# Binder variants against a Limosilactobacillus reuteri C40 family peptidase

Target sequence: MTFRDQNNKVYYFDNSGVMYQNKWYYNWGHSYYFKSDGTRATNETLIIDGTSYYFDNEGIAHSNKASQVVSIAKQPVMPYVWGAIGPNSFDCSGLVQYVYRQVGISLSRTTYQQEYQGKAVSLNSLQPGDLLFWGNYGNAYHVAIYIGDGNFIQAPTKGQNVKITNIKYYHPTFARRIL

Starting binder sequence: QLFDFAPDENPDEPFDAYRLFRRQKGLPPVAAFGDPDVPMTLENQRAFDDFYPLARAEYRRRR

This is the structural model for those sequences.
């Protein structure tokens, strides 16, 4: 149960009426954090378990690395080239590797290696920076970077540039979280 | 299973395998994955997900 007081502070109580404190809350692919005083973090940066998070005015958590990943992935349009790893052209897994390297994370070269990295996440709980995969698990053939609102950035195929696509046109098979 | 690769197709590149899949299924051609004018149905995606590793394996066997 969510409660908003007269100062616009937001609280969450579980089914037993216990207030969330020092605790993550996940809803519709967004992460929120309830502080020690029971209020939801908003318009502030917190370090939680060694990771820096910015919480926007709606309380949605953004890691510094997740925001950087999204920003880097949205850079000017570049062509797809098979086997390319940037900065002037990419294949699907080369784009992912390049973007994550810019935030200090080394990912494997190929889609079928990347599909085992990070932790599994539900397609109903996607966060910006999550990796989206196509193909049966163990046989992934395509990978992209989720950027929020059902959108992902991909290097789709030869003759195309890196572009934003919505999941309604190309529904991913599974997802992994690196961050 | 018959895989009728065009001379310029390489299923190690997944979109070449997808072009083959669509051609063999009698589906219209597309320019890329996620074409908004020709959305990939869940049924076709599942069928392609099964098709892809078989096509890739056969291509590599013939090389």
């Amino acid at each position: 149960m969510t409660f908003r007081d007269q100062n616009n502070k937001v609280y969450y109580f579980d089914n037993s009426g216990v207030m969330y404190q020092n605790k993550w809350y996940y809803n519709w692919g967004h992460s929120y954090y309830f502080k020690s005083d029971g209020t939801r973090a908003t318009n502030e940066t917190l370090i939680i378990d060694g990771t820096s998070y910015y919480f926007d005015n709606e309380g949605i958590a953004h890691s510094n690395k997740a925001s950087q990943v999204v920003s880097i992935a949205k850079q000017p349009v570049m062509p797809y080239v098979w086997g390319a790893i940037g900065p002037n052209s990419f294949d699907c897994s080369g784009l992912v590797q390049y973007v994550y390297r810019q935030v200090g994370i080394s990912l494997s070269r190929t889609t079928y290696q990347q599909e085992y990295q990070g932790k599994a996440v539900s397609l109903n709980s996607l966060q910006p920076g999550d990796l989206l995969f196509w193909g049966n698990y163990g046989n992934a053939y395509h990978v992209a970077i989720y950027i929020g609102d059902g959108n992902f950035i991909q290097a789709p195929t030869k003759g195309q540039n890196v572009k934003i696509t919505n999941i309604k046109y190309y529904h991913p098979t599974f997802a992994r979280r690196i961050l | 299973q018959l895989f009728d690769f065009a001379p310029d197709e390489n299923p190690d590149e997944p979109f070449d395998a997808y072009r083959l899949f669509r051609r063999q299924k009698g589906l219209p051609p597309v320019a890329a994955f996620g074409d908004p004018d020709v959305p990939m149905t869940l049924e076709n995606q599942r069928a392609f997900d099964d098709f892809y590793p078989l096509a890739r394996a056969e291509y590599r066997r013939r090389r």

All structures and binding effects described here were computed, not measured.

## 1. F15Y/Q45A/D49S/P53E

In the binder's first helix, Phe15 packed on target Thr157. In its second, Gln45 hydrogen-bonded to target Thr173 and the His171 backbone, Asp49 touched target Gly135 and hydrogen-bonded to Tyr141, and Pro53 met target Asn139.

With F15Y/Q45A/D49S/P53E, predicted affinity fell sharply, and the starting design remained the running best. No reliable pose emerged. Shortening positions 45 and 49 may have removed hydrogen bonds, but no change was isolated.

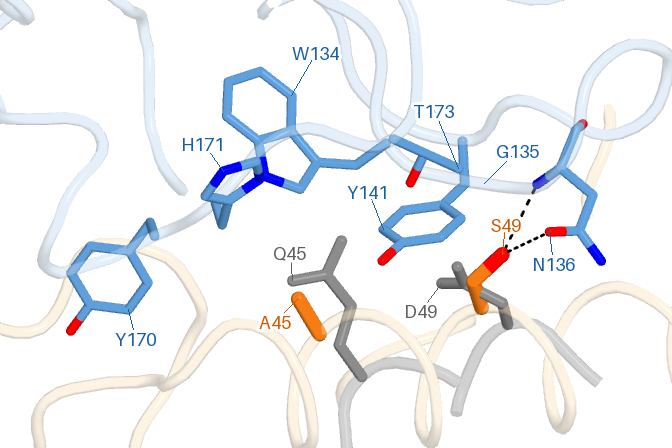
D49S and Q45A near target Tyr141, His171 and Thr173, with old side chains gray, new ones orange and target residues blue. Here and below, any dashes link polar atoms that lie close in one sampled model; a bond that most other predictions lack is treated as absent in the text.

## 2. A32L

Ala32, in the binder's loop between the helices, rested against target Gln160.

With A32L, predicted binding came out stronger than for the running best, and the change was carried forward. Leu32 packed on target Pro156 and Lys163. Its longer nonpolar side chain probably reached the proline ring and the lysine's hydrocarbon stem, which alanine could not.

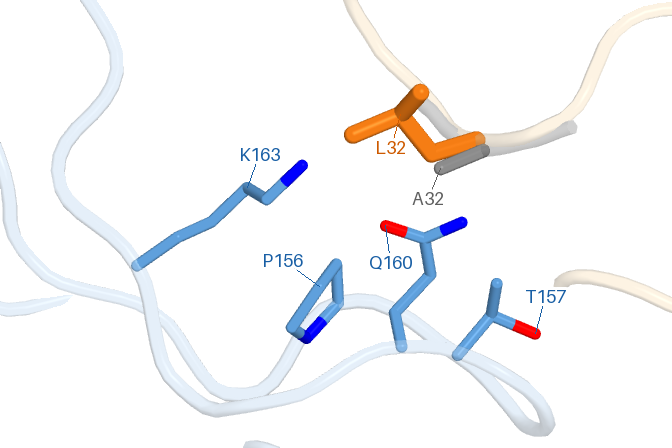
A32L with target Pro156, Gln160 and Lys163.

## 3. M40R

The binder's loop residue Met40 lay against target Tyr170.

The sequence containing M40R was predicted to bind more loosely and was dropped. Its placement was uncertain. Methionine's flexible, nonpolar chain probably suited the aromatic ring better than a charged group that is costly to bury.

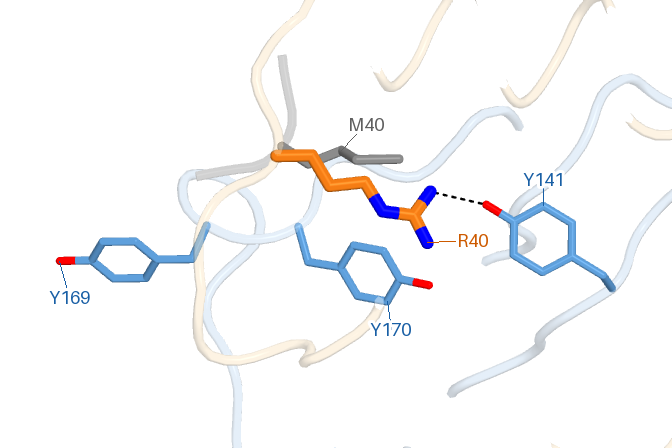
M40R with target Tyr141, Tyr169 and Tyr170.

## 4. A31Y

Ala31, in the binder's loop, only grazed target Thr157 and Gln160.

With A31Y, computed affinity fell, so alanine stayed. Tyr31 brushed the same residues just as lightly. The ring found no new packing, though the contacts did not explain the decline.

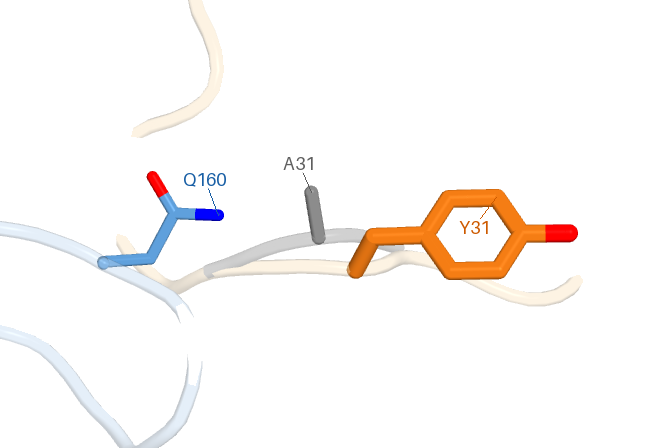
A31Y beside target Gln160.

## 5. D12E/D49K/Y52L/R60K

The binder's loop residue Asp12 packed on target Trp82. In the second helix, Asp49 met target Gly135 and Tyr141, Tyr52 also leaned on Tyr141, and Arg60 had no lasting contact.

With D12E/D49K/Y52L/R60K, modelled binding came out far weaker than for the running best, which was retained. No dependable pose was found. Reversing a charge and removing a ring, both beside target Tyr141, were plausible but unseparated causes.

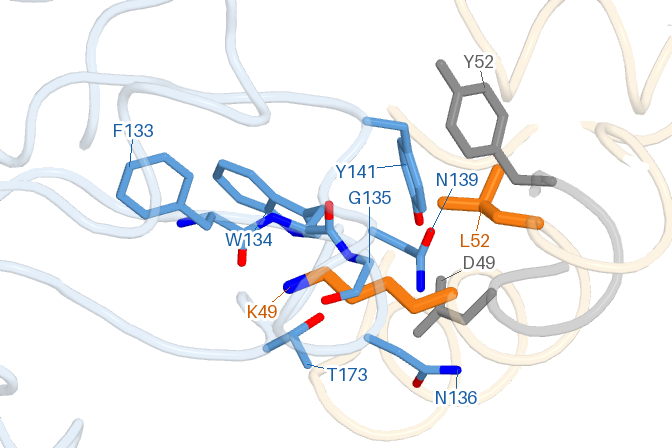
D49K and Y52L, overlaid on the earlier design's pose, near target Gly135, Asn139 and Tyr141.

## 6. F15V

Phe15, in the binder's first helix, packed on target Thr157.

The sequence containing F15V was predicted to bind more loosely and was set aside. Val15 still touched Thr157, but the binder's Leu32 lost target Pro156 and Lys163. The effect may have been indirect, through a shift of the loop, though the contacts did not establish a cause.

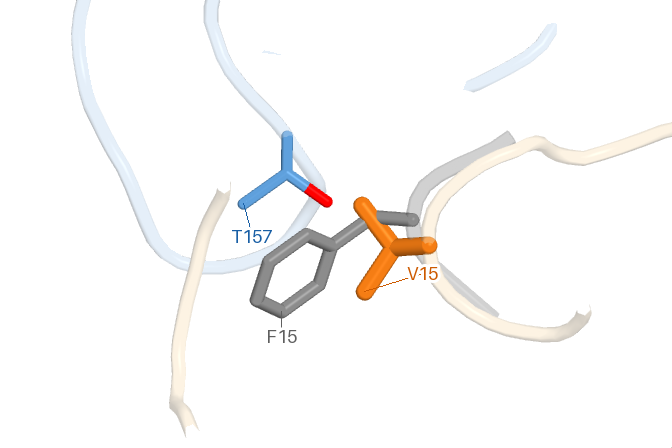
F15V beside target Thr157.

## 7. Y52E

Tyr52, in the binder's second helix, rested on target Tyr141.

With Y52E, predicted affinity dropped steeply, and tyrosine was kept. The binder had no well-defined placement. Glutamate probably could not replace the broad contact between aromatic side chains, and it added a charge near the binder's Asp49.

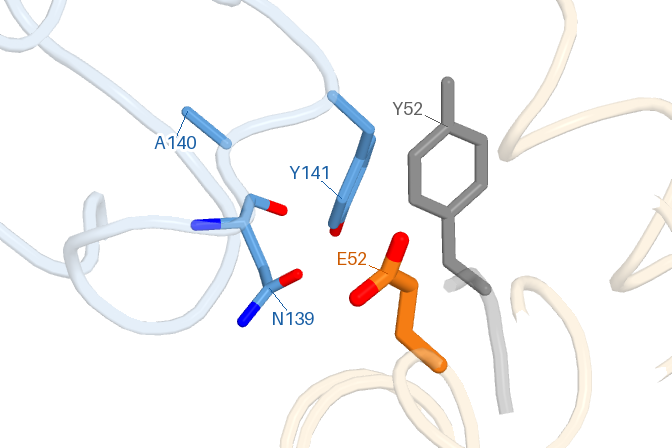
Y52E with target Asn139, Ala140 and Tyr141.

## 8. F48E

One helical turn earlier, the binder's Phe48 also packed on target Tyr141.

With F48E, computed binding came out much weaker than for the running best, and the variant was discarded. No trustworthy pose emerged. As at position 52, a carboxylate, which favors water, was probably a poor cover for the target's ring.

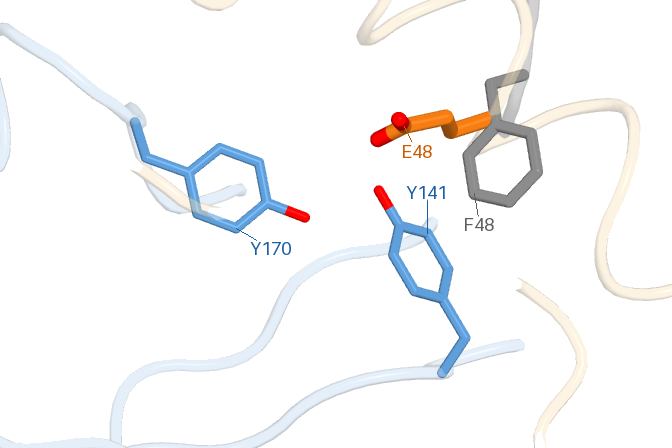
F48E with target Tyr141 and Tyr170.

## 9. P14A/A31E/G34H/Q45L

Pro14, in the binder's first helix, packed on target Tyr141. In the loop, Ala31 grazed target Thr157 and Gln160, while Gly34 grazed target Thr165, Tyr169 and Tyr170. The binder's Gln45 hydrogen-bonded to the target's His171 backbone.

The sequence containing P14A/A31E/G34H/Q45L was predicted to bind far more loosely and was not kept. Its pose was unresolved. Leucine's side chain cannot hydrogen-bond, and histidine may have crowded the loop, but individual effects were unknown.

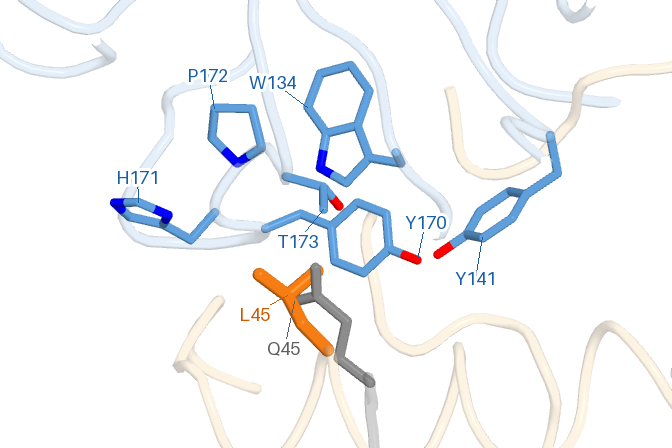
Q45L, overlaid on the earlier design's pose, near target Tyr170, His171 and Thr173.

## 10. L32A/F33P/D50R/Y52R

In the binder's loop, Leu32 packed on target Pro156 and Lys163, and Phe33 on target Tyr141 and Tyr170. In its second helix, Asp50 hydrogen-bonded to target Asn136, and Tyr52 met Tyr141.

With L32A/F33P/D50R/Y52R, modelled affinity fell greatly, leaving the running best unchanged. No credible pose was obtained. The variant undid the favorable A32L and removed two rings, so lost packing probably contributed.

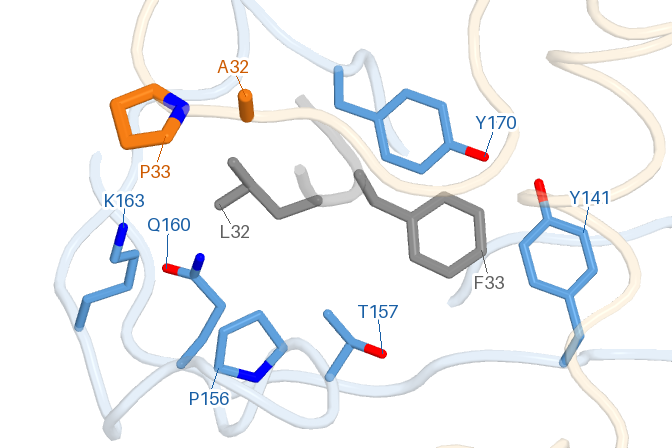
F33P and L32A, overlaid on the earlier design's pose, near target Tyr141, Pro156, Lys163 and Tyr170.

## 11. R19F

Arg19, in the binder's first helix, sat near the like charge of target Lys158.

With R19F, predicted binding came out weaker than for the running best, so arginine stayed. Phe19 made no stable contact. The binder's Phe33 gained packing on target Thr157 and a backbone hydrogen bond to target Lys163. However, its Glu13 lost a salt bridge to Lys158, and its Leu32 left Pro156 and Lys163. Any relief of repulsion was apparently outweighed, though these mixed shifts did not show by what.

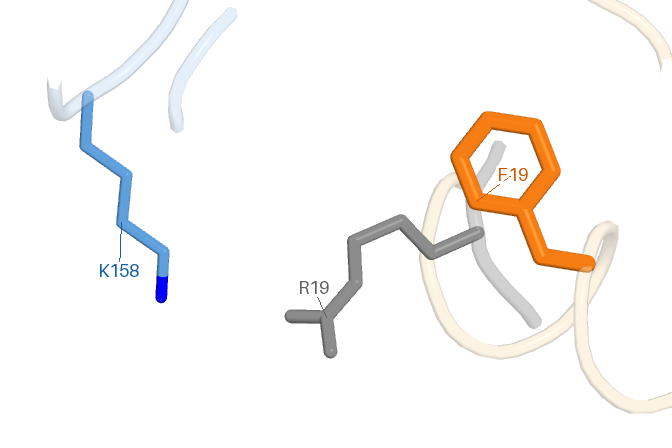
R19F beside target Lys158.

## 12. P14I/F15S/L32T/D49V

The binder's Pro14 and Phe15 packed on target Tyr141 and Thr157, respectively. Its Leu32 met target Pro156 and Lys163, while its Asp49 touched target Gly135 and hydrogen-bonded to Tyr141.

The sequence containing P14I/F15S/L32T/D49V was predicted to bind much more loosely and was abandoned. It could not be placed reliably. Threonine has less reach than leucine, and valine lacks aspartate's polar tip, but neither could be singled out.

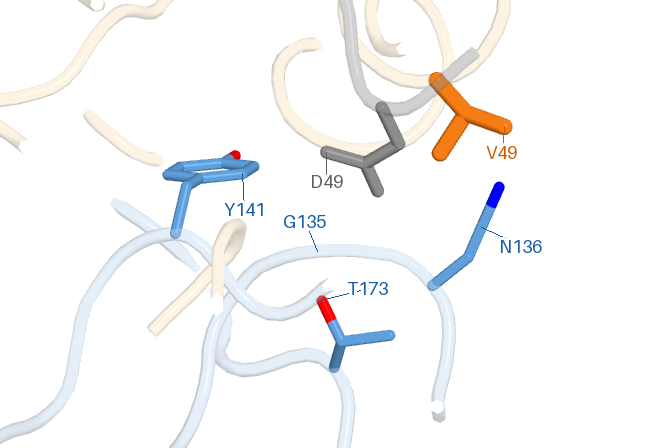
D49V, overlaid on the earlier design's pose, near target Gly135, Asn136 and Tyr141.

## 13. F15D/P36E/V38N/D49N

The binder's Phe15 packed on target Thr157. In the loop, Pro36 touched target Tyr169, and Val38 had no persistent partner. In the second helix, Asp49 met target Gly135 and hydrogen-bonded to Tyr141.

With F15D/P36E/V38N/D49N, predicted affinity rose greatly, and this variant became the running best. The binder's Asn49 packed on target Gly135 and Tyr141, hydrogen-bonded to Tyr141 and Thr173, and made a backbone hydrogen bond with target Asn136. Its Glu36 kept the Tyr169 contact, while Asp15 and Asn38 had no steady partners.

Elsewhere in the binder, Leu32 moved from target Pro156 and Lys163 onto Tyr141, Phe33 gained target Thr157, and Gly34 formed a backbone hydrogen bond with target Gln154. The salt bridge from binder Glu13 to target Lys158 disappeared. A neutral amide, able to donate and accept hydrogen bonds, plausibly suited position 49, but the gain belonged to the changes as a group.

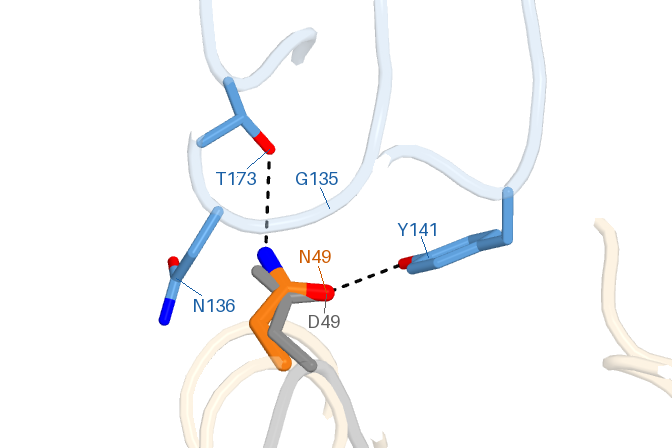
D49N with target Gly135, Asn136, Tyr141 and Thr173.

## 14. G34M/Q45R/N49L/Y52W

The binder's Gly34 bonded through the backbone to target Gln154, and its Gln45 to the target's His171 backbone. Its Asn49 held the network around target Tyr141, and its Tyr52 packed on target Asn139 and Tyr141.

With G34M/Q45R/N49L/Y52W, computed binding came out far weaker than for the running best, which stood. No convincing pose emerged. Added bulk and the loss of the amides may both have mattered.

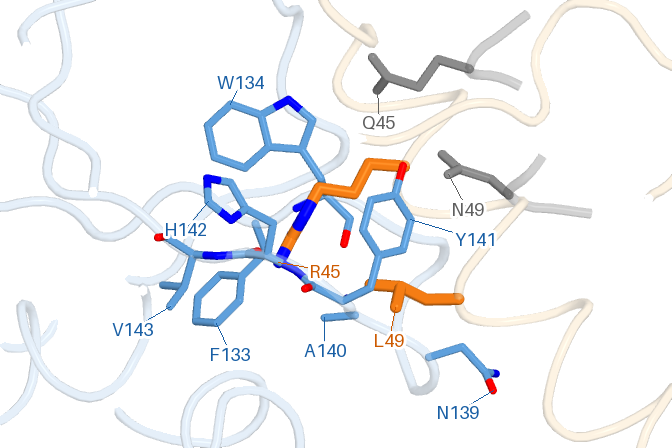
Q45R and N49L, overlaid on the earlier design's pose, near target Trp134, Asn139 and Tyr141.

## 15. F33D/G34Q/P39V/N49T

In the binder's loop, Phe33 packed on target Pro156 and Thr157, Gly34 bonded to target Gln154, and Pro39 rested on target Tyr169. Its Asn49 linked target Asn136, Tyr141 and Thr173.

The sequence containing F33D/G34Q/P39V/N49T was predicted to bind far more loosely and was not adopted. Its placement was unclear. Aspartate probably sacrificed nonpolar packing, and threonine may have been too short for the polar network, though neither was tested alone.

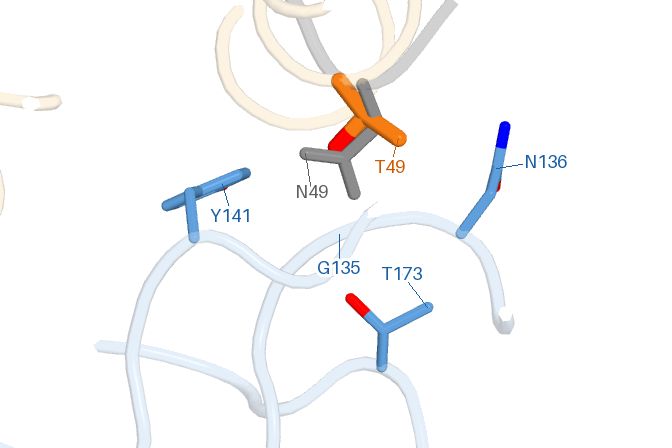
N49T with target Gly135, Asn136, Tyr141 and Thr173.

## What the predictions favored

Variant 13 was the best overall, carrying F15D/A32L/P36E/V38N/D49N, with predicted binding far stronger than at the start and a confidently modelled interface.

Final binder sequence: QLFDFAPDENPDEPDDAYRLFRRQKGLPPVALFGDEDNPMTLENQRAFNDFYPLARAEYRRRR

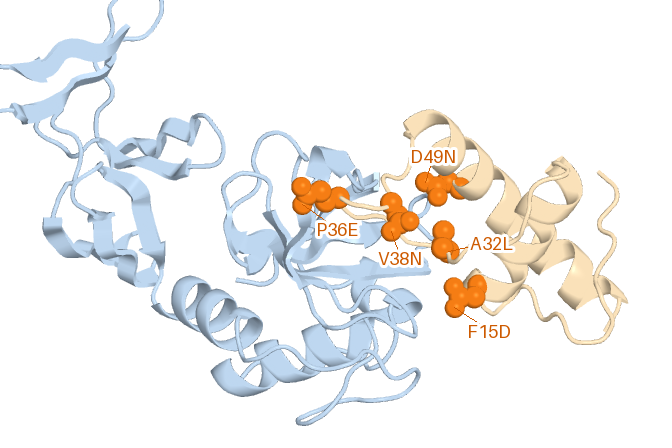
The whole final complex, with the target pale blue, the binder pale orange and side chains differing from the start as orange spheres.

The predictions favored surrounding target Tyr141 with the binder's Pro14, Leu32, Phe48 and Tyr52. Single changes supported aromatic rings over glutamate at 48 and 52, leucine over alanine at 32, and methionine over arginine at 40, against target Tyr170.

With less direct evidence, they favored amides at binder positions 49 and 45, bonding to target Asn136, Tyr141, Thr173 and the His171 backbone. Binder Asp50 and Arg56 added hydrogen bonds to target Asn136 and Asn139. In the binder's loop, they favored Phe33 against target Pro156 and Thr157, a compact Gly34 beside target Gln154, and Asp35 paired with target Lys163.

The predictions argued against charges at binder positions 40, 48 and 52, and against aromatic replacements at 19 and 31, which gained no contacts of their own. Replacing Gly34 or Gln45, or putting anything but aspartate or asparagine at 49, accompanied large predicted losses, although always alongside other changes.